# Minibinder mutants against a phage integrase central domain-containing protein

The target is a phage integrase central domain-containing protein from Pseudomonadota.

Target sequence: MRLQEQNKPKIPTLEASARLVYESLLPGWKNPKHGKQWITTLEQYAFPTIGAISIDTITPAHIASVLQPIWLTIPETASRVKQRLHAVMA

Starting binder sequence: MSKKQKIKSKKLMKYIKEAADLLEYLTEEAYTKEDIKAVMSLTASAINHFQNVSLPEAKKNGDKELAEHIKKNVAKLKKLLAELEKKAQ

This is the structural model for those sequences.
Amino acid sequence: MRLQEQNKPKIPTLEASARLVYESLLPGWKNPKHGKQWITTLEQYAFPTIGAISIDTITPAHIASVLQPIWLTIPETASRVKQRLHAVMA
Amino acid sequence: MSKKQKIKSKKLMKYIKEAADLLEYLTEEAYTKEDIKAVMSLTASAINHFQNVSLPEAKKNGDKELAEHIKKNVAKLKKLLAELEKKAQ
């Protein structure tokens, strides 16, 4: 019997990690459409700049690049982005 | 203040504290020149906004609790900015 070494899992990107966290949270939302907003906020504000970066290589500069455009003009959205990034990177 | 203003005031106090806590975390993690510069920029923008926009509005509204909360957090942010300036040397 030949032993096959499976492809080693790559360190996931921020986007891949966020989608896994999103899926783990789905059973806890009473309305799936309400829960969809959790991931669409990241899709709009985080993924365009840092979504493709491996989660273990994300730096303070990467976090700042996401927050700088929205930080002080739409603070409720910025707070949600911050909280969701924290949940993904924990 | 009205009930609506009190709710808005409490939400803003929470946001300001969360912003300061995040900037403290990012300051501790900033090592490269790029990280330090980026965190300095974000910190300076928060200081400018809280001190020059949020604080005057809180004073105009007679919201003494919010005004003191803003002053306390701005002082913390100025300390973080000084720490970042030392790292940049």
């Amino acid at each position: 019997m030949r032993l096959q070494e499976q492809n080693k899992p790559k360190i996931p990107t921020l986007e891949a990690s966020a989608r896994l966290v999103y899926e783990s949270l789905l059973p806890g939302w009473k309305n799936p459409k309400h829960g969809k907003q959790w991931i669409t906020t990241l899709e709009q504000y985080a993924f365009p700049t840092i979504g493709a970066i491996s989660i273990d290589t994300i730096t303070p500069a990467h976090i700042a690049s996401v927050l700088q455009p929205i930080w002080l003009t739409i603070p409720e959205t910025a707070s949600r982005v911050k909280q969701r990034l924290h949940a993904v990177m924990a | 203040m009205s009930k609506k203003q009190k709710i808005k005031s409490k939400k803003l106090m929470k946001y300001i504290k969360e912003a300061a806590d995040l900037l403290e975390y990012l300051t501790e993690e900033a090592y490269t020149k790029e990280d330090i510069k980026a965190v300095m920029s974000l910190t300076a923008s928060a200081i400018n906004h809280f001190q020059n926009v949020s604080l005057p509005e809180a004073k105009k509204n007679g919201d003494k609790e919010l005004a003191e909360h803003i002053k306390k957090n701005v002082a913390k942010l100025k300390k973080l900015l000084a720490e970042l300036e030392k790292k940049a040397q």

All structures and effects on binding described here come from computational prediction, and none was measured in a laboratory.

## The binder surface opposite target Trp71 and Leu72

The starting binder is the first parent sequence, meaning the best design so far. How does it respond to p.Tyr15Gln/p.Ala19Val, both in helix 1?

Result: The mutant is predicted to destabilize the complex and is set aside. In the parent, binder Tyr15 hydrogen-bonds to the backbone of target Trp71 and lies against Pro75 and Ser79, while binder Ala19 touches Trp71. The mutant cannot be placed reliably on the target. Loss of the broad aromatic ring is a plausible cause, but the two mutations are not separated.

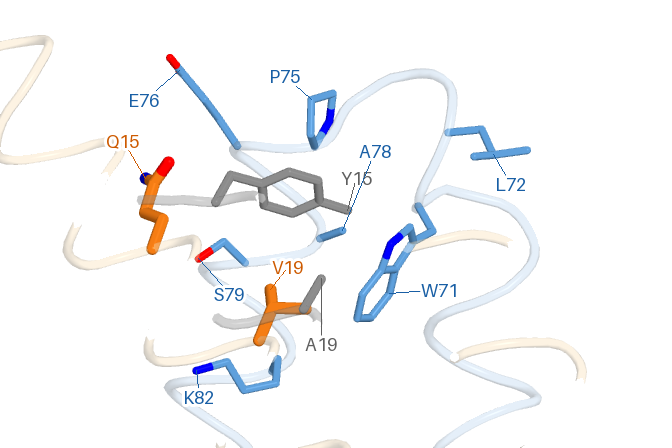
Binder p.Tyr15Gln/p.Ala19Val, with old side chains in gray, new ones in orange, and target residues including Trp71, Pro75 and Ser79 in blue. The close-ups each come from a single predicted structure, whose polar contacts are dashed; the description keeps to bonds found in a majority of the models.

What does p.His49Tyr do in helix 2?

Result: The mutant is about level by the score, so His49 stays. Either side chain rests against target Leu72, which suggests that one flat ring can stand in for another on this leucine.

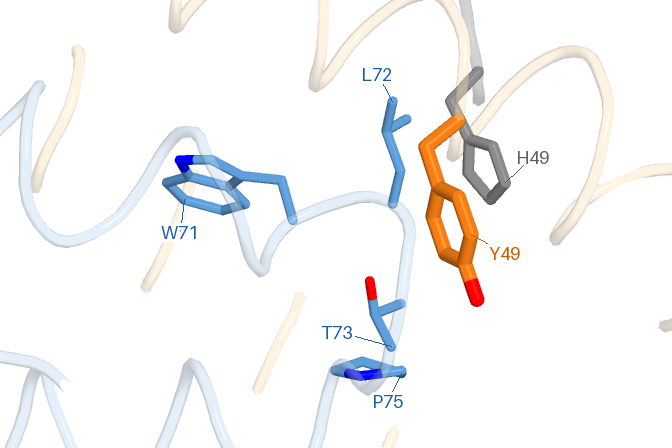
Binder p.His49Tyr beside target Trp71, Leu72, Thr73 and Pro75.

How does the helix 2 pair p.Leu42Val/p.Ala46Met fare?

Result: It is inferior by the score, and the parent sequence stands. Binder Leu42 contacts target Ala64, Leu67, Gln68 and Trp71, whereas binder Ala46 only grazes Trp71 and Leu72. No dependable arrangement emerges for the mutant. Valine may be too short to reach that surface, or methionine may crowd its edge.

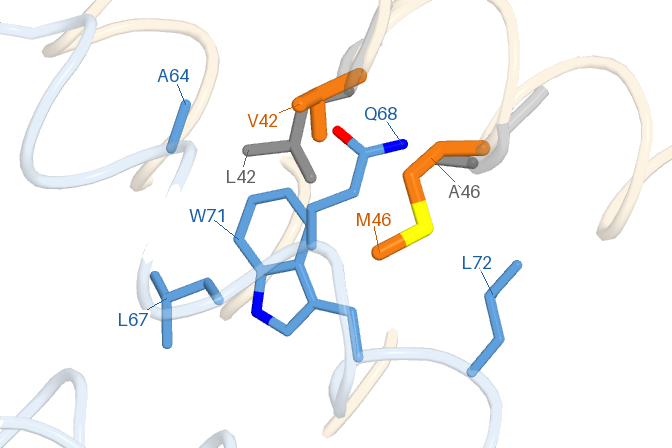
Binder p.Leu42Val/p.Ala46Met with target Ala64, Leu67, Gln68, Trp71 and Leu72.

What follows from p.Ala19Leu alone, in helix 1?

Result: This mutation is predicted to stabilize the complex greatly, and the mutant becomes the parent sequence. Leu19 meets target Trp71, as alanine did, but its larger nonpolar side chain probably covers more of the indole ring. The gain comes even though binder Leu23 loses contact with target Trp71, and binder Leu42 with target Leu67.

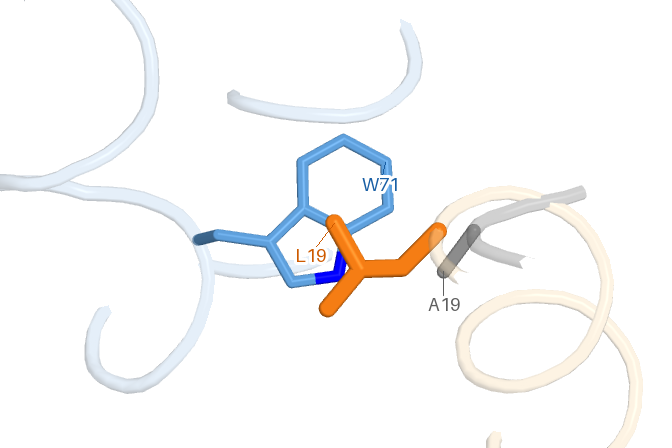
Binder p.Ala19Leu next to target Trp71.

## The two binder helices, from target Thr59 to Lys82

With Leu19 in place, what is the effect of p.Glu18Asp/p.Leu22Phe in helix 1?

Result: The mutant is far inferior by the score and is dropped. Binder Glu18 lies against target Trp71 and hydrogen-bonds to Ser79, but aspartate, one carbon shorter, holds no lasting contact. Binder Phe22 keeps leucine's contact with target Lys82 and also reaches Ile63 and Leu67. Touching more residues is evidently not enough, though the cost could lie in either the shortened acid or the bulky ring.

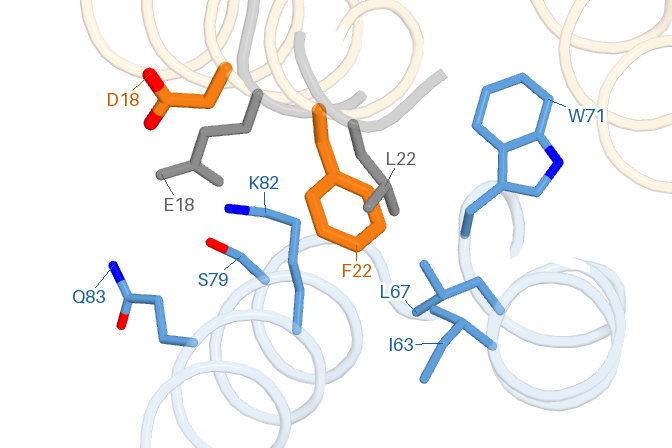
Binder p.Glu18Asp/p.Leu22Phe among target Ile63, Leu67, Trp71, Ser79 and Lys82.

How does p.Leu26Val/p.Asp35Ile, with one mutation in each helix, compare with the parent sequence?

Result: A large destabilization of the complex is predicted, and neither mutation is kept. In the parent, binder Leu26 sits against target Pro60 and Ile63. Binder Asp35 also touches Pro60, and hydrogen-bonds to target Thr59 and the backbone of Ala61. The mutant's position on the target is uncertain. Aspartate suits the exposed backbone amides at the start of a helix, and an isoleucine side chain cannot bond to them, although valine's shorter reach may matter too.

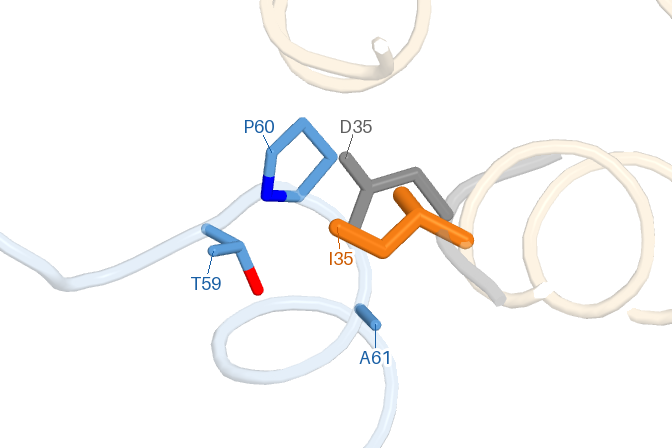
Binder p.Asp35Ile, laid onto the parent's pose, with target Thr59, Pro60 and Ala61.

What happens with p.Leu22Gly/p.Ser41Leu?

Result: By the score this mutant is far inferior, leaving the parent unchanged. Binder Leu22 leans on target Lys82, and binder Ser41, in helix 2, hardly reaches Gln68. The mutant yields no trustworthy model of the complex. Glycine removes a packing side chain and tends to loosen helices, while leucine may fit poorly beside the polar glutamine. Either could contribute.

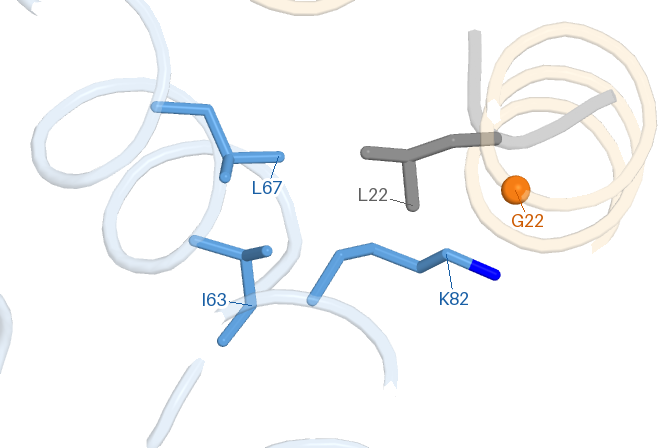
Binder p.Leu22Gly near target Ile63, Leu67 and Lys82.

Where does p.Glu18Asp/p.Leu42Ile stand?

Result: The pair is predicted to destabilize the complex strongly and is discarded. Binder Asp18 only brushes target Ser79 and Lys82, giving up glutamate's hydrogen bond and its contact with Trp71. Binder Ile42 touches target Ala64 and Gln68, just as Leu42 does. Both mutants carrying Asp18 fare badly, which casts suspicion on the shorter side chain, but neither tests it alone.

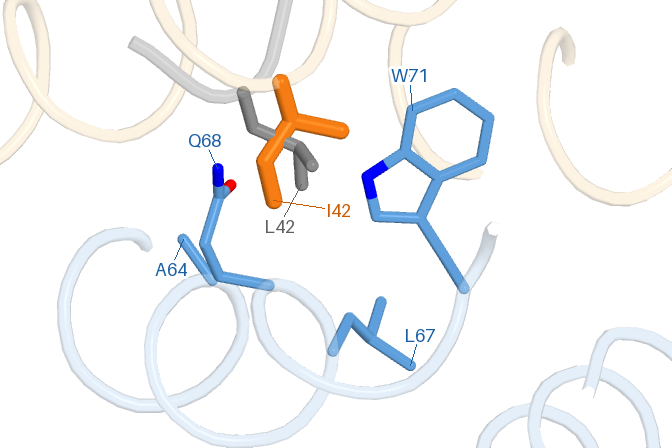
Binder p.Leu42Ile facing target Ala64, Leu67, Gln68 and Trp71.

## Around the rim of the interface

How does the parent sequence respond to p.Tyr15Ile?

Result: The mutant is inferior by the score, so Tyr15 remains. Tyrosine spans target Pro75, Glu76 and Ser79, while isoleucine keeps Pro75 and Glu76 but loses Ser79. A compact branched side chain seems unable to cover as much of this target helix as the ring does.

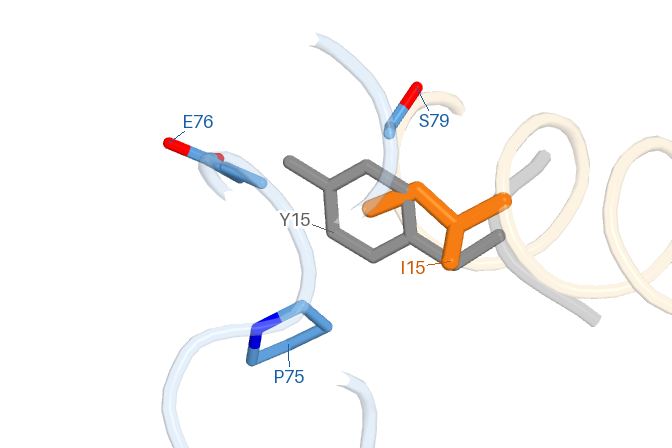
Binder p.Tyr15Ile against target Pro75, Glu76 and Ser79.

What is the outcome of p.His49Ile?

Result: The prediction is a much less stable complex, and His49 is retained. Both side chains touch target Leu72, so the contacts do not explain the drop. Since tyrosine is tolerated here in the starting binder, a flat ring may fit better than a side chain that branches near the backbone.

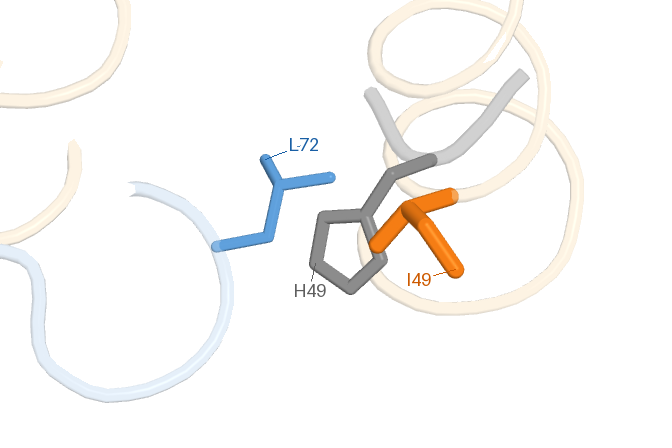
Binder p.His49Ile beside target Leu72.

What does p.Ala38Trp do in helix 2?

Result: It is far inferior by the score and is not carried forward. Binder Ala38 touches target Ala61, and tryptophan extends that contact to Ala64, Ser65 and Gln68. The added contacts do not themselves explain the loss. One possibility is that a small residue here lets the binder and target helices sit close together.

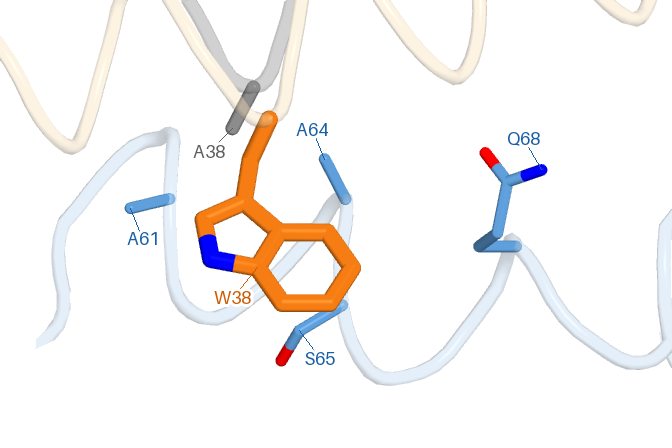
Binder p.Ala38Trp with target Ala61, Ala64, Ser65 and Gln68.

How does p.Lys14Tyr, in helix 1, turn out?

Result: Predicted stability is essentially unchanged, and the parent keeps Lys14. The lysine skims target Ser79 and Gln83, whereas tyrosine hydrogen-bonds to Gln83. Meanwhile binder Glu18 gains a salt bridge with target Lys82 and loses its hydrogen bond to Ser79. These gains and losses may roughly cancel.

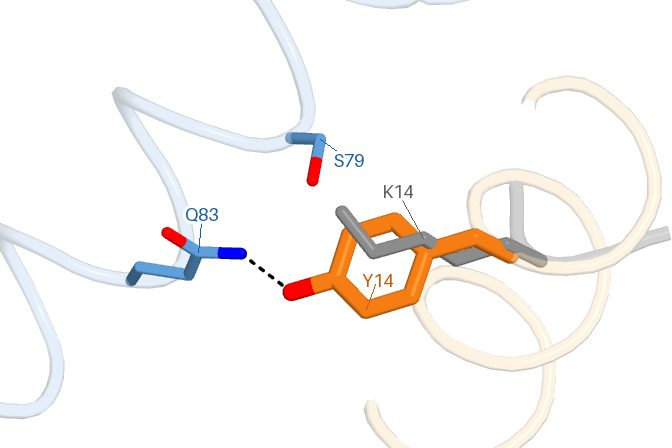
Binder p.Lys14Tyr near target Ser79 and Gln83.

## Across from target Gln68 and Ser79

What comes of p.Ala30Arg/p.Leu42Tyr, in the loop and helix 2?

Result: The mutant is predicted to destabilize the complex severely, so the parent stands. Binder Ala30 makes only glancing contact with target Pro60, and binder Leu42 rests on Ala64 and Gln68. With no reliable placement of the mutant, the cause is open. Burying tyrosine's hydroxyl could be costly, or arginine could disturb the loop.

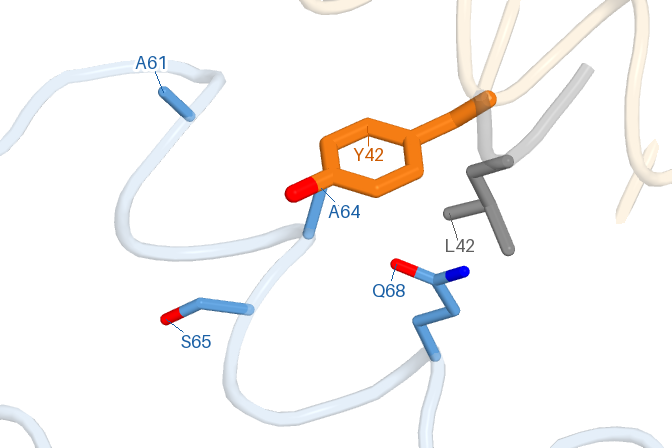
Binder p.Leu42Tyr with target Ala61, Ala64, Ser65 and Gln68.

How does p.Ser41Thr compare with the parent sequence?

Result: Threonine is inferior by the score, and Ser41 stays. Both residues scarcely meet target Gln68, and in the mutant binder Ser45 gains contact with target Trp71. These contacts offer no clear explanation, though threonine's lower preference for helices may play a part.

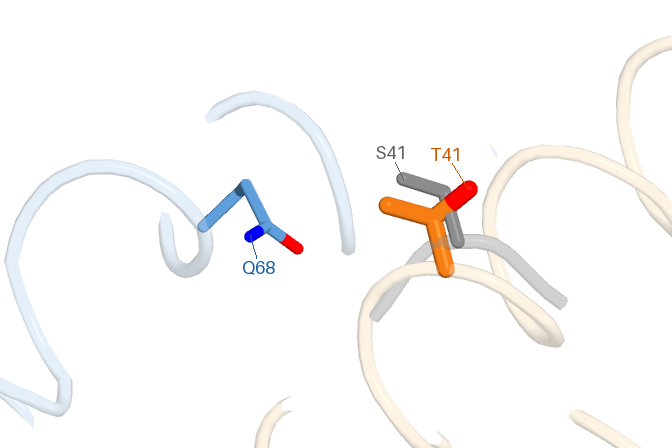
Binder p.Ser41Thr next to target Gln68.

What is the effect of p.Tyr15Leu?

Result: This mutation is predicted to destabilize the complex and is left behind. Like isoleucine, leucine maintains contact with target Pro75 and Glu76 but not with Ser79. The matching results suggest that nonpolar character alone does not replace tyrosine's length and shape.

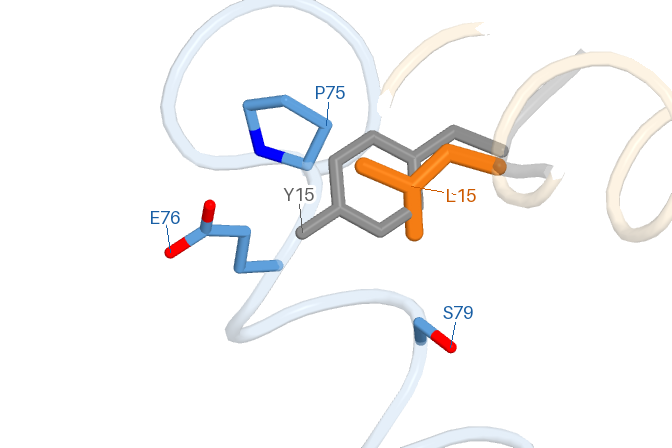
Binder p.Tyr15Leu against target Pro75, Glu76 and Ser79.

How does p.Glu18Arg/p.Phe50Leu fare?

Result: The score puts it far below the parent sequence, which is retained. Binder Glu18 normally engages target Trp71 and Ser79, while binder Phe50, in helix 2, lightly touches Leu72. How the mutant would sit is unresolved. Arginine puts a positive charge near target Lys82 and may be repelled, but losing the Phe50 ring could also contribute.

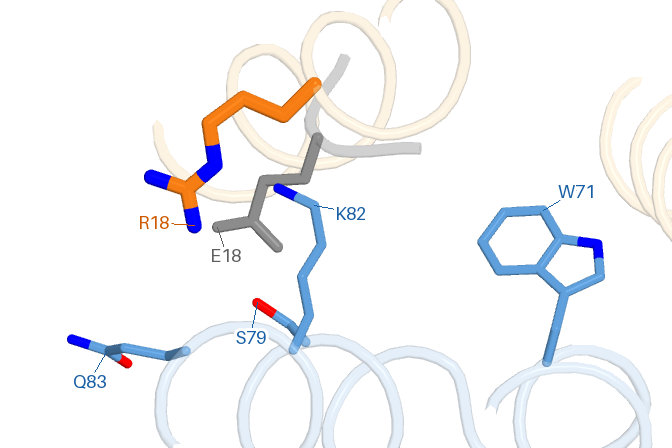
Binder p.Glu18Arg among target Trp71, Ser79, Lys82 and Gln83.

What does p.Glu18Lys do on its own?

Result: It is predicted to destabilize the complex greatly, so Glu18 is kept. Lysine makes only faint contact with target Ser79, losing both the hydrogen bond and the packing against Trp71. Elsewhere, binder Ser45 gains contact with Trp71, and binder Asp35 loses its hydrogen bond to target Thr59. This mutant isolates position 18. Read alongside the aspartate and arginine mutants, it suggests that both length and negative charge matter.

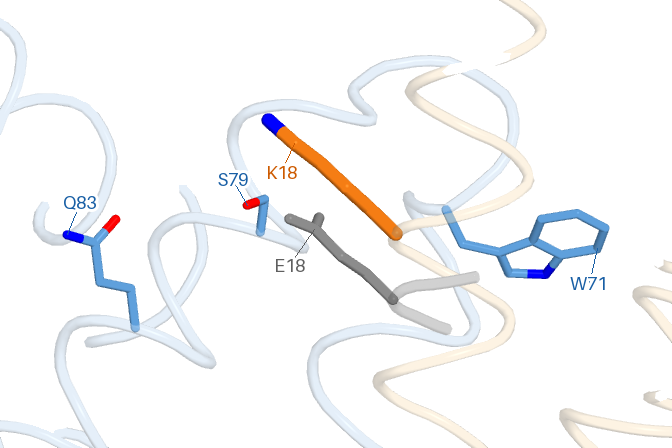
Binder p.Glu18Lys with target Trp71, Ser79 and Gln83.

What happens with p.Glu29His/p.Leu42Phe, in helices 1 and 2?

Result: The mutant is far superior by the score, and both mutations enter the parent sequence. Binder position 29 only grazes target Pro60, before and after. Binder Phe42 keeps the contacts with target Ala64 and Gln68 and extends to Leu67 and Trp71. Around it, binder Tyr15 gains a backbone hydrogen bond with Trp71, binder Leu22 comes against Trp71, and binder Ser41 hydrogen-bonds to Gln68. The nonpolar ring plausibly fills this patch and settles both helices, but its effect is not separated from that of His29.

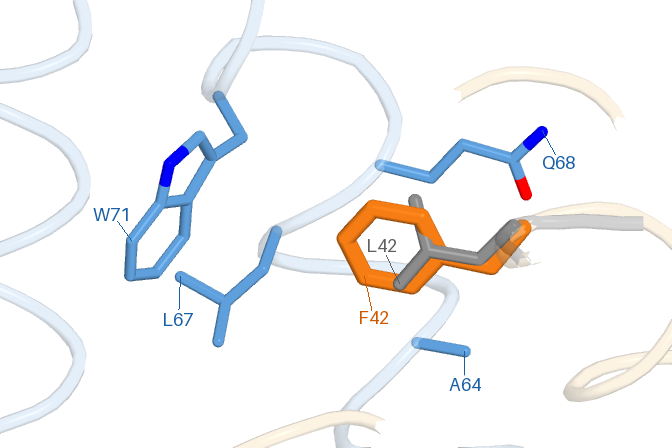
Binder p.Leu42Phe facing target Ala64, Leu67, Gln68 and Trp71.

## The interface as a whole

The best design overall carries p.Ala19Leu/p.Glu29His/p.Leu42Phe. It is far superior to the starting binder by the score, and its interface is predicted with confidence.

Final binder sequence: MSKKQKIKSKKLMKYIKELADLLEYLTEHAYTKEDIKAVMSFTASAINHFQNVSLPEAKKNGDKELAEHIKKNVAKLKKLLAELEKKAQ

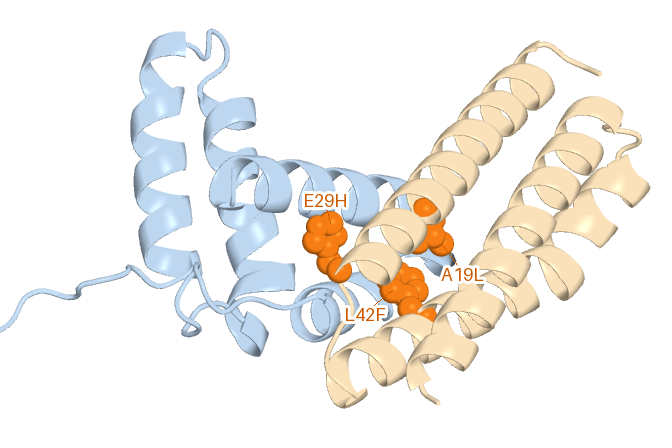
The whole final complex, with the target in pale blue, the binder in pale orange, and the side chains of p.Ala19Leu/p.Glu29His/p.Leu42Phe as orange spheres.

The predictions favor a binder that surrounds target Trp71 with nonpolar side chains. Leucine at binder position 19 has the clearest support. Phenylalanine at 42, tested only together with His29, links Trp71 to target Ala64, Leu67 and Gln68. Binder Leu22 and Leu26 extend the packing to target Lys82, Pro60 and Ile63.

Around that center, the favored residues are tyrosine at binder position 15, reaching from target Pro75 to Ser79, and glutamate at 18, which bonds to target Ser79 and Lys82 in the final model. Position 49 appears to prefer a ring, either histidine or tyrosine, against target Leu72, which binder Phe50 also contacts. On helix 2, the best design keeps a small Ala38 and uses Asp35 to hydrogen-bond with target Thr59 and Ala61, and Ser41 with Gln68.

Single mutations argue against isoleucine or leucine at binder position 15, lysine at 18, tryptophan at 38, threonine at 41 and isoleucine at 49. Paired mutations give less certain warnings against aspartate or arginine at 18, glycine or phenylalanine at 22, valine at 26, isoleucine at 35, and valine, isoleucine or tyrosine at 42. Overall, the predictions favor well-fitted nonpolar bulk beside target Trp71, with the surrounding polar contacts preserved.